Reading an antibody interface on a protein adenylyltransferase

A lone histidine stands in the middle of a helical site on this protein adenylyltransferase. Hydrophobic side chains lie to one side of it, while acidic ones dot the helix and the neighbouring loop and strand.

The target sequence: MIYTLDEIKEKTIPIAIKYGVSSMSLFGSYARGEATDESDVDLLINKGEIKGLIDFVDFIHDLEQSLKCNVDVVTTSSHNKKFLEKICKDEVLIYGR

The starting binder, an antibody Fv: VH: QVQLQESGPGLVKPSETLSLTCTVSGFSVDKYQLHWVRQAPGKGLEWLGVILKYGLTYYNTPFTSRLTISVDTSKNQFSLKLSSVTAADTAVYYCARTVHTVIDHWGQGTLVTVSS VL: EIVLTQSPDFQSVTPKEKVTITCRASQSVIDNLHWYQQKPDQSPKLLIKHASESVSGIPSRFSGSGSGTDFTLTINSLEAEDAATYYCQQTNKYPYTFGQGTKLEIK

In silico complex, binder last:
């Protein structure tokens, strides 16, 4: 199954609100319009009110349950600055600012 | 042809660290969520933990202080270390992959016996 | 932690008969309940995903039903090769948990 941007928004925004995420962007193959049936949904977030590793893992898990596919989440506070710069080139904002 | 195969010592002494490697083919370890599950002889399945794509882990509660799961992308492998083992850790250990939150492929399993 | 209780623990069955195995969750898992078959000295094999979804390569005699807390695995017209232990698993919340297993034997 390949989601549209609107379908991703419908399935993910309620969960971002539930966990108090400040902003959320799509990156990777979905953001580039290159997704396949096997593509992960790749999300960049400002974690906002997410406070610990258990909450973060639970957030990822809820996204996967809603989307029925693998989800990868990167935070804007990541120490891997080279990776964050790469993400910014393809980023599509879907929630917040 | 997705395949997972466990390897490591079959015998470990009490108080030492159990160390296993899962070698995979048909997919890249950095693209999937990867799990360890064990089964004591004659007993049911017990989920140990998961490693996520970016190195985040979640361990089942009894194992949080003893278990480490890690990934080596250069070898296309992921591993399990369980410290301070006792006879209760004797089990067949399986590595596994999930797709759509479900384990779709299991390794063949490797028996690890904890004995003096 | 979500506890899964299977029933029965053991069942001796005749070929060609219909077999049902139940799994009850201690709290709702929605449809995030999966069934595995394990034959002696083998690794588990996925039979049914998300309560009722079929899996490629699995015989059509295997089906699943239920949602929330009560789930059923059904084998229509049992074959001799279906002698195995069957496990339910929930993936609704970490930690993931398995039922205690149901062992089927052929009479």
């Amino acid at each position: 199954m390949i989601y549209t941007l609107d379908e991703i928004k419908e399935k993910t925004i309620p969960i971002a609100i539930k966990y108090g995420v400040s902003s959320m962007s799509l990156f990777g193959s979905y953001a580039r319009g290159e997704a396949t049936d096997e593509s992960d949904v790749d999300l960049l977030i400002n974690k906002g009110e997410i406070k610990g590793l258990i909450d973060f893992v639970d957030f990822i898990h809820d996204l996967e349950q809603s989307l029925k596919c693998n989800v990868d989440v990167v935070t804007t506070s990541s120490h891997n600055k080279k990776f964050l710069e790469k993400i910014c080139k393809d980023e599509v904002l879907i929630y917040g600012r | 042809q997705v395949q997972l195969q466990e390897s490591g010592p079959g015998l470990v002494k009490p108080s030492e660290t159990l160390s296993l490697t899962c070698t995979v083919s048909g997919f890249s370890v950095d693209k999937y969520q990867l799990h360890w599950v064990r089964q004591a002889p004659g007993k049911g399945l017990e989920w140990l933990g998961v490693i996520l794509k970016y190195g985040l882990t979640y361990y089942n509660t009894p194992f949080t202080s003893r278990l480490t799961i890690s990934v080596d992308t250069s070898k296309n492998q992921f591993s399990l270390k369980l410290s301070s083992v006792t006879a209760a850790d004797t089990a067949v250990y399986y590595c596994a992959r999930t797709v759509h939150t479900v384990i779709d492929h299991w390794g063949q399993g490797t028996l690890v016996t904890v004995s003096s | 932690e979500i506890v899964l209780t299977q029933s029965p623990d053991f069942q001796s069955v005749t070929p060609k008969e219909k077999v049902t195995i139940t799994c009850r969750a201690s709290q709702s898992v929605i449809d995030n309940l999966h069934w595995y078959q394990q034959k002696p000295d083998q690794s588990p094999k996925l039979l049914i995903k998300h309560a009722s979804e079929s899996v490629s390569g699995i015989p059509s005699r295997f089906s699943g039903s239920g949602s929330g807390t009560d789930f059923t695995l059904t084998i229509n017209s049992l074959e001799a090769e279906d002698a195995a232990t069957y496990y339910c698993q929930q993936t609704n919340k970490y930690p993931y948990t398995f039922g205690q297993g149901t062992k089927l034997e052929i009479k």

Every structure and binding outcome here is computed, and none is measured. Binder residues are marked heavy or light, and all others belong to the target. Numbering runs sequentially along each chain.

What happens when the starting design takes heavy Tyr54Ser, heavy Leu56Phe, light Asp31Tyr and light Tyr94Lys? The mutant is a poorer predicted binder. Neither design has a reliably modelled position on the target, so contacts cannot explain the difference. The starting design remains the current lead.

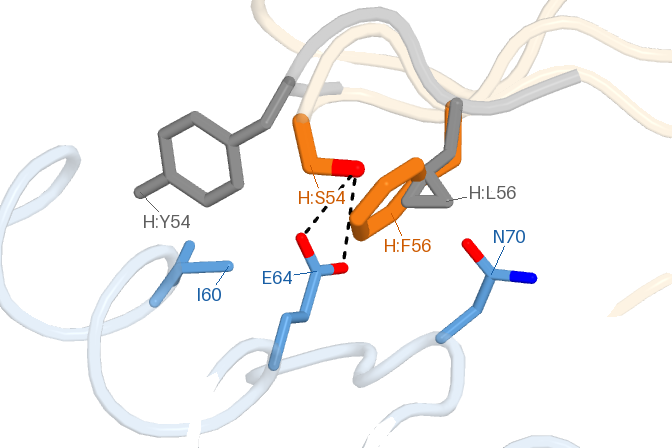
Heavy Tyr54Ser and Leu56Phe near target Ile60, Glu64 and Asn70, with the old binder laid onto the new pose (old side chains gray, new ones orange, target residues blue). Here and below, any dashes link polar atoms that lie close in one sampled model; the text follows the consensus of the predictions, so the two can differ.

What does heavy Tyr58Arg, in CDR-H2, do on its own? It brings a large predicted gain and becomes the current lead. With tyrosine, the antibody has no well-defined placement. Arginine lies against Ile54 and Val57 and forms a salt bridge with Asp58. It probably suits this stretch of helix because its hydrocarbon stem can cover hydrophobic side chains while its charged tip reaches the acid beside them.

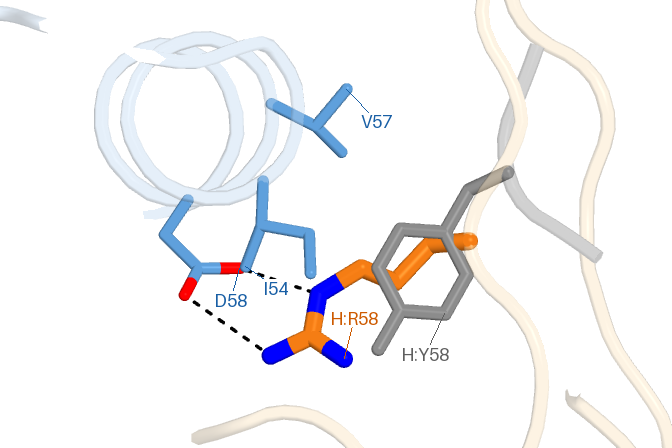
Heavy Tyr58Arg with target Ile54, Val57 and Asp58.

How do heavy His100Lys and light Tyr96Asp fare together? The pair is predicted to be beneficial, and both swaps are kept. In CDR-H3, the histidine rests on Lys68 and Cys69. The lysine still touches Cys69, but also pairs with Glu38 and hydrogen-bonds to the backbone of Asp37, a natural match for an acidic loop.

Light Tyr96 packs against His61 and hydrogen-bonds to it, whereas the aspartate makes no lasting contact, and light Tyr94 picks up a bond to His61. Gln65 loses hydrogen bonds from light Asn32 and the light Thr91 backbone, and light Lys93 comes near the similarly charged Lys18. The new salt bridge may outweigh these costs, but neither swap can be credited separately.

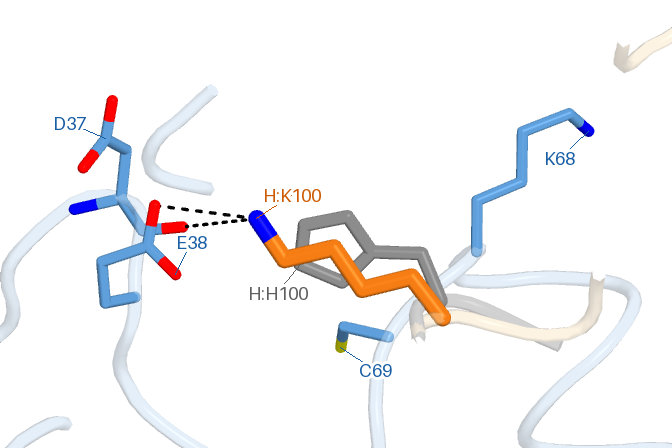
Heavy His100Lys with target Asp37, Glu38, Lys68 and Cys69.

What follows from heavy Leu56Arg with light Asn92Ile? The result is a large predicted loss. In the current lead, heavy Leu56 sits against Leu53, Phe56 and Val57, while light Asn92 only grazes His61, Asp62 and Gln65. The mutant cannot be placed with confidence. Putting a charge on that hydrophobic patch is a plausible cause, though the light swap may contribute.

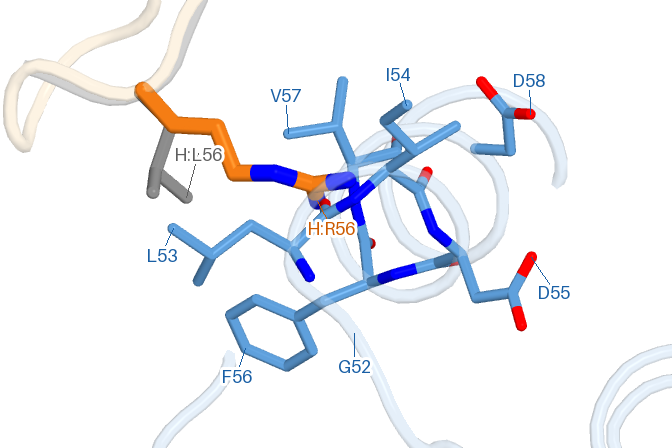
Heavy Leu56Arg, laid onto the earlier pose, with target Leu53, Phe56, Val57 and their neighbours.

Suppose heavy Gln33Leu is paired with light Asn32Arg: which way does the prediction move? This mutant is a poorer predicted binder. Heavy Gln33, in CDR-H1, hydrogen-bonds to Glu64, but leucine has no side-chain donor and merely brushes it. Light position 32 touches Gln65 either way, and light Lys93 moves away from Lys18. The missing hydrogen bond is the likeliest cost.

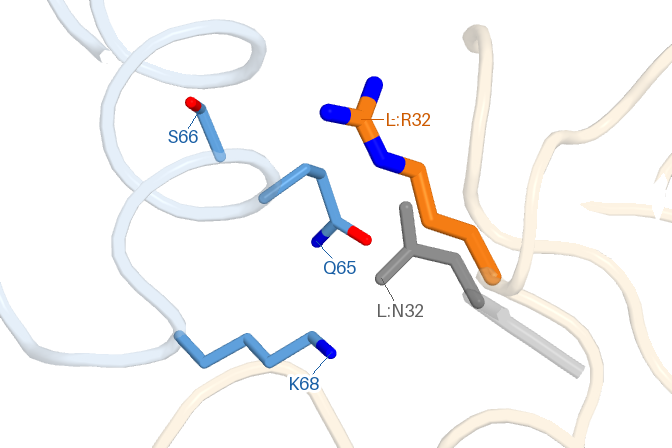
Light Asn32Arg with target Gln65, Ser66 and Lys68.

What is the effect of heavy Tyr54His and heavy Thr101Glu? They are predicted to be strongly deleterious. Heavy position 54 skims Asp72 with either ring. Heavy Thr101 lies against Glu64, Gln65 and Lys68, and glutamate keeps those neighbours while setting its negative charge beside Glu64. The antibody shifts, heavy Arg58 leaves Ile54, and heavy Lys100 loses both Asp37 and Glu38. Repulsion between the acids may be what disturbs these other contacts.

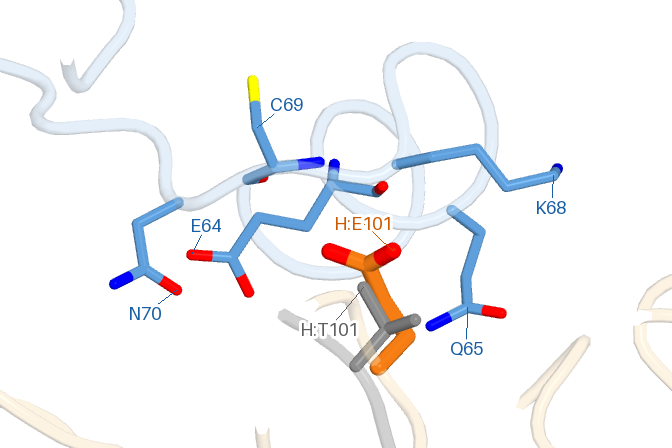
Heavy Thr101Glu with target Glu64, Gln65 and Lys68.

How does a mutant carrying heavy Gln33Asn, Thr98Ala and Val99Asp plus light Asn32Lys compare? It is a far poorer predicted binder, with no dependable placement. Beforehand, heavy Gln33 bonds to Glu64 and light Asn32 touches Gln65, while heavy Thr98 and Val99 make no consistent contact. Changing those two might reshape CDR-H3, but the contacts do not identify a cause.

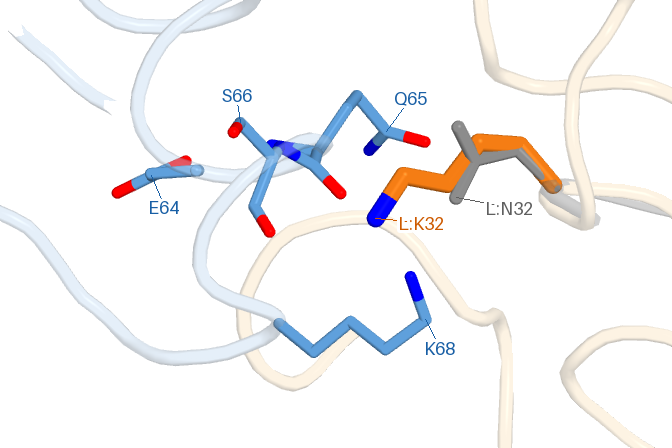
Light Asn32Lys, laid onto the earlier pose, with target Glu64, Gln65, Ser66 and Lys68.

What about heavy Thr101Val alone? The swap is predicted to be neutral and is not kept. Of the threonine's partners, Glu64, Gln65 and Lys68, valine retains only Glu64, and light Lys93 no longer sits close to Lys18. Valine has much the same shape as threonine, so the hydroxyl appears dispensable.

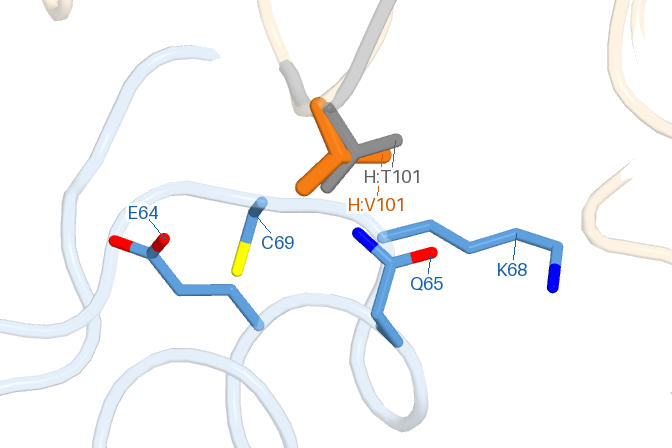
Heavy Thr101Val with target Glu64, Gln65, Lys68 and Cys69.

How does the design respond to light Thr91Ile, in CDR-L3? A large predicted loss follows. The backbone hydrogen bond to His61 survives, but the threonine's bond to Gln65 gives way to simple packing. Because this swap stands alone, it suggests that the position needs the hydroxyl, the smaller size, or both.

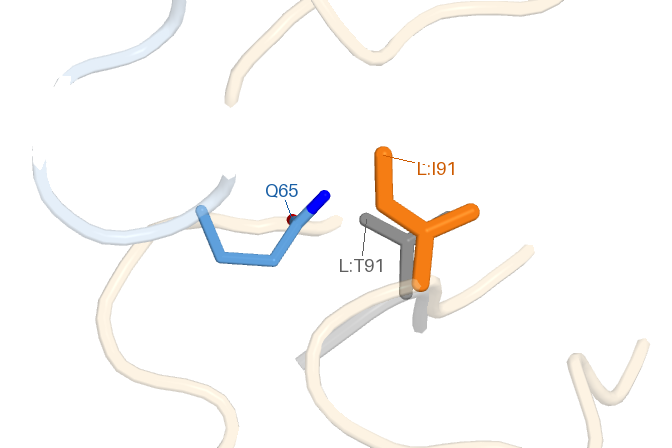
Light Thr91Ile with target Gln65.

What does light Asn32Arg, in CDR-L1, do by itself? Predicted binding is about the same, and the current lead stays. Both side chains rest against Gln65. A salt bridge appears between light Glu53 and Lys68 without a clear benefit. This result also points to heavy Gln33Leu as the likely liability in the earlier pairing.

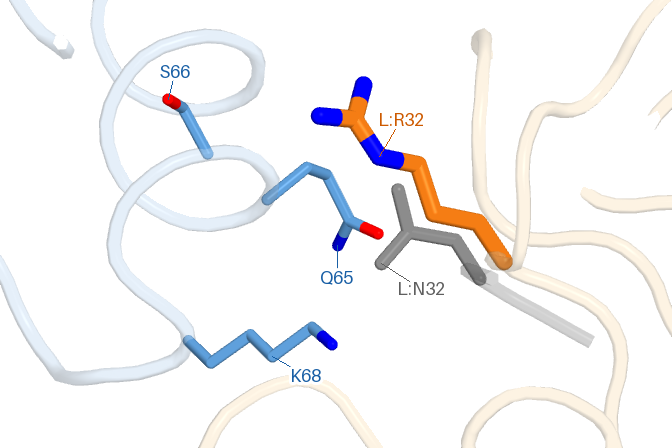
Light Asn32Arg beside target Gln65, Ser66 and Lys68.

What comes of exchanging one positive residue for another with heavy Lys53Arg? It is predicted to be neutral, so the current lead is unchanged. The CDR-H2 lysine bridges Asp40 and Asp72. Arginine bridges Glu64 and Asp72, lies against Asn70, and hydrogen-bonds to Asn70 and the Val71 backbone. Either cation seems to satisfy this acidic area, and a richer network need not improve the prediction.

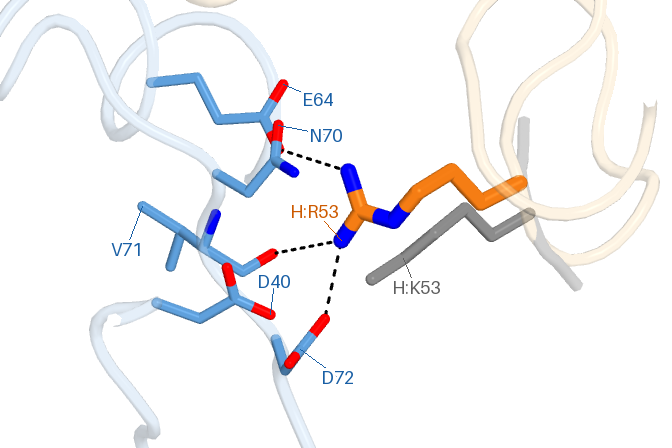
Heavy Lys53Arg with target Asp40, Glu64, Asn70, Val71 and Asp72.

Where do the light swaps Asn32Arg, Asn92Val, Lys93Tyr and Tyr94Phe take the design? They produce a large predicted loss, and the mutant's position becomes uncertain. In the current lead, light Asn32 touches Gln65, light Asn92 skims the helix, and light Lys93 lies near Lys18. Light Tyr94 covers Val57 and His61 and hydrogen-bonds to the latter. Phenylalanine lacks the hydroxyl for that bond, which is one possible explanation among several.

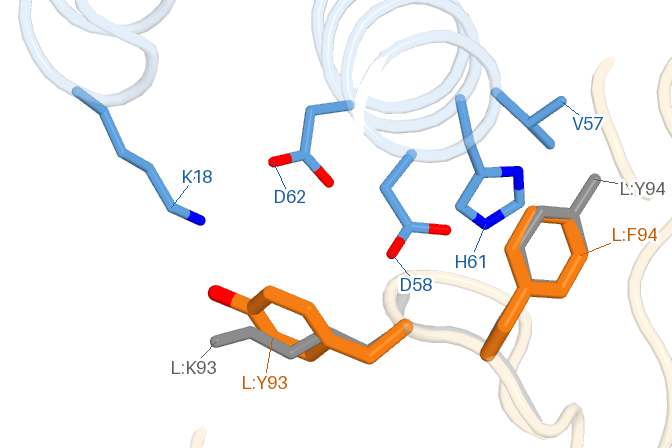
Light Tyr94Phe and Lys93Tyr, laid onto the earlier pose, with target Lys18, Val57 and His61.

What if heavy Lys100Asn accompanies light Asn92Leu? The combination is predicted to be strongly deleterious, and no trustworthy complex emerges. Heavy Lys100 normally reaches Asp37, Glu38 and Cys69, and a short, uncharged asparagine cannot replace its salt bridge. Light Asn92 has only glancing contacts, but its replacement could matter too.

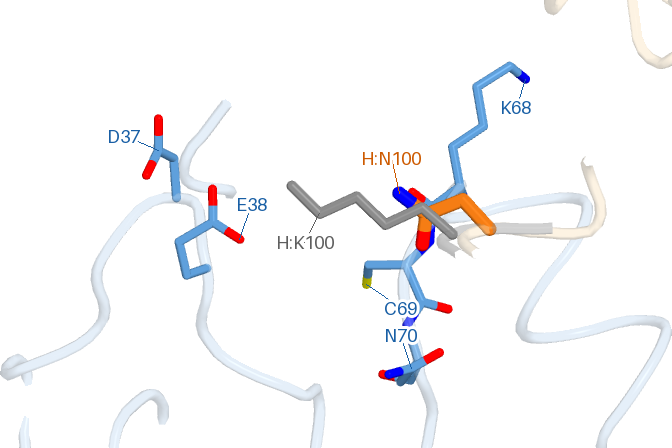
Heavy Lys100Asn, laid onto the earlier pose, with target Asp37, Glu38 and Cys69.

How do the heavy swaps Gln33Asn, Lys53Arg, Tyr54Lys and Asp104Ser work out together? The mutant is a better predicted binder and becomes the current lead, with all four carried forward. Heavy Asn33 preserves the hydrogen bond to Glu64. Heavy Arg53 again trades Asp40 for Glu64, Asn70 and the Val71 backbone while holding Asp72. Heavy position 54 still only grazes Asp72, and heavy position 104 has no stable contact before or after.

Since the arginine alone is neutral, the contacts do not fully explain the predicted gain. Adding a lysine and removing an aspartate makes the binder more positive, which may suit this acidic surface.

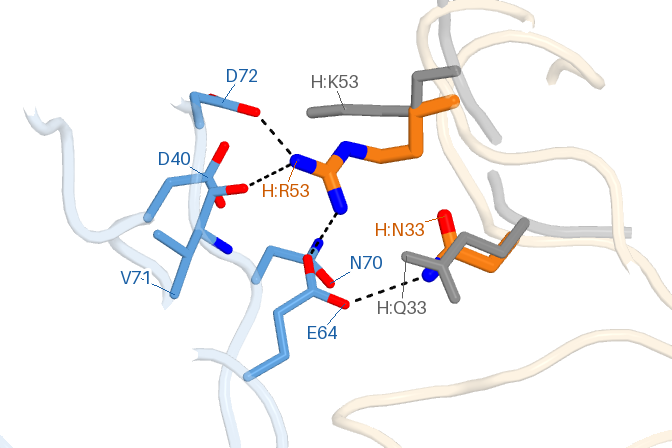
Heavy Lys53Arg and Gln33Asn with target Asp40, Glu64, Asn70, Val71 and Asp72.

What results from light Asn92Leu with light Asp96Asn? This is a far poorer predicted binder. Light Leu92 makes a backbone hydrogen bond to His61 in place of the asparagine's faint contacts, and light Asn96 brushes His61 where the aspartate has no regular partner. These changes do not account for the outcome. Every mutant with a hydrophobic residue at light position 92 fares badly, although each carries other swaps.

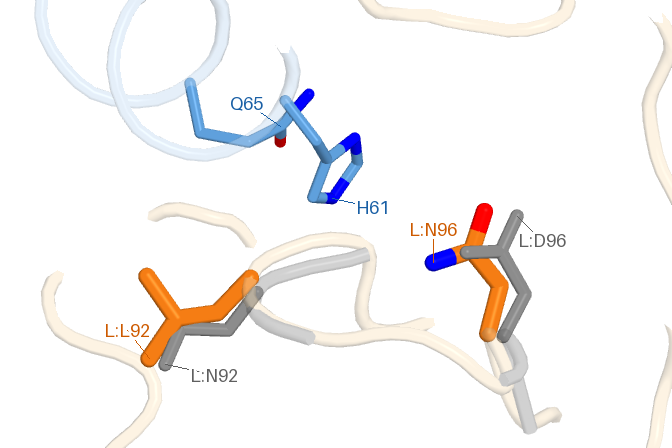
Light Asn92Leu and Asp96Asn with target His61 and Gln65.

What happens when heavy Thr101Val and light Asn32Arg are combined? There is no clear predicted gain or loss, and neither is kept. Valine adds Cys69 to the threonine's contacts, and arginine adds a salt bridge to Asp62 while staying on Gln65. Heavy Leu52 meets Ile60, light Glu53 pairs with Lys68, and light Lys93 leaves Lys18. Heavy Lys100 gains contact with Cys69 but loses its bridge to Glu38, which may offset the additions.

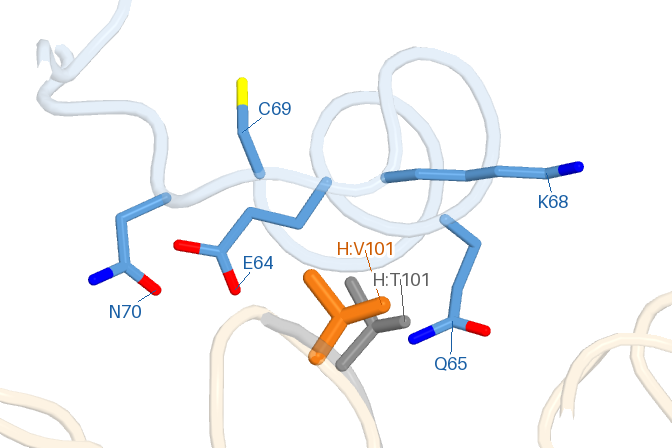
Heavy Thr101Val with target Glu64, Gln65, Lys68, Cys69 and Asn70.

How does heavy Arg53Lys fare alongside light Asp31Glu, Lys93Phe and Tyr94Phe? The predicted loss is large. Heavy Lys53 gives up the arginine's network and returns to Asp40 and Asp72, while light Glu31 keeps the aspartate's bridge to Lys68. Heavy Thr101 exchanges Gln65 for Cys69. Neither phenylalanine holds a contact, so the like-charge encounter with Lys18 disappears, but so does the hold of light Tyr94 on Val57 and His61. Losing that tyrosine is a reasonable suspect, though no mutant isolates it.

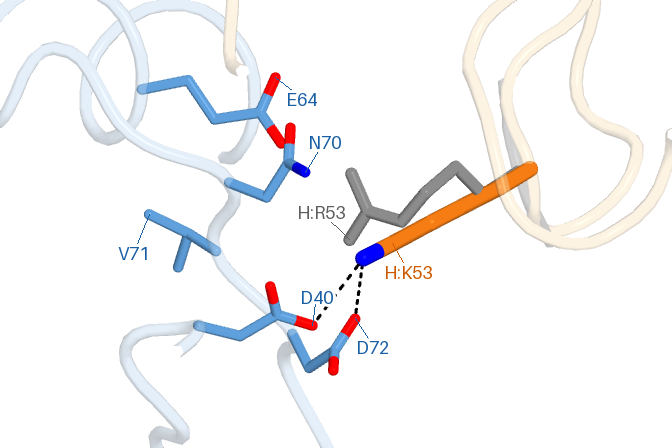
Heavy Arg53Lys with target Asp40, Glu64, Asn70, Val71 and Asp72.

The best design overall carries heavy Gln33Asn, Lys53Arg, Tyr54Lys, Tyr58Arg, His100Lys and Asp104Ser, together with light Tyr96Asp. It is a far better predicted binder than the start, and its interface is modelled with confidence.

Its sequence: VH: QVQLQESGPGLVKPSETLSLTCTVSGFSVDKYNLHWVRQAPGKGLEWLGVILRKGLTRYNTPFTSRLTISVDTSKNQFSLKLSSVTAADTAVYYCARTVKTVISHWGQGTLVTVSS VL: EIVLTQSPDFQSVTPKEKVTITCRASQSVIDNLHWYQQKPDQSPKLLIKHASESVSGIPSRFSGSGSGTDFTLTINSLEAEDAATYYCQQTNKYPDTFGQGTKLEIK

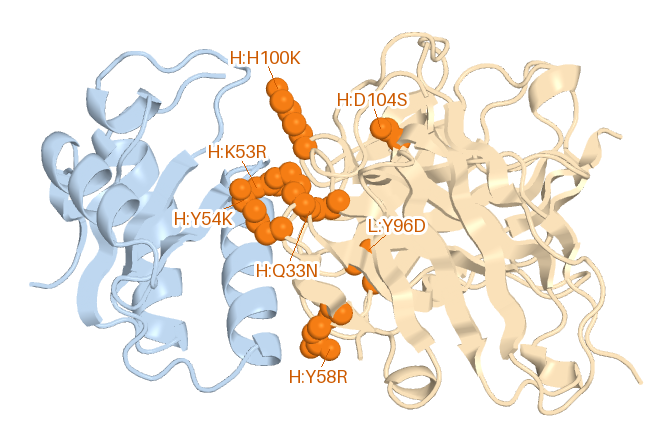
The whole final complex, with the target pale blue, the binder pale orange and side chains that differ from the start as orange spheres.

Against this target, the predictions favor positive side chains facing the acids. The clearest case is heavy Arg58, which reaches Asp58 across Ile54 and Val57. Heavy Lys100 meets Glu38, and either arginine or lysine at heavy position 53 meets Asp72. The target's Lys68 takes an acidic partner at light position 31.

Along the helix, they favor leucine at heavy position 56 on the hydrophobic patch, an amide at heavy position 33 for Glu64, and a small, uncharged residue at heavy position 101. Light Thr91 and Tyr94 supply hydrogen bonds to Gln65 and His61.

The predictions disfavor isoleucine at light position 91. With less certainty, because the swaps come in groups, they also argue against a charge at heavy position 56, an acid at heavy position 101, a hydrophobic residue at heavy position 33 or light position 92, and the loss of heavy Lys100 or the light Tyr94 hydroxyl.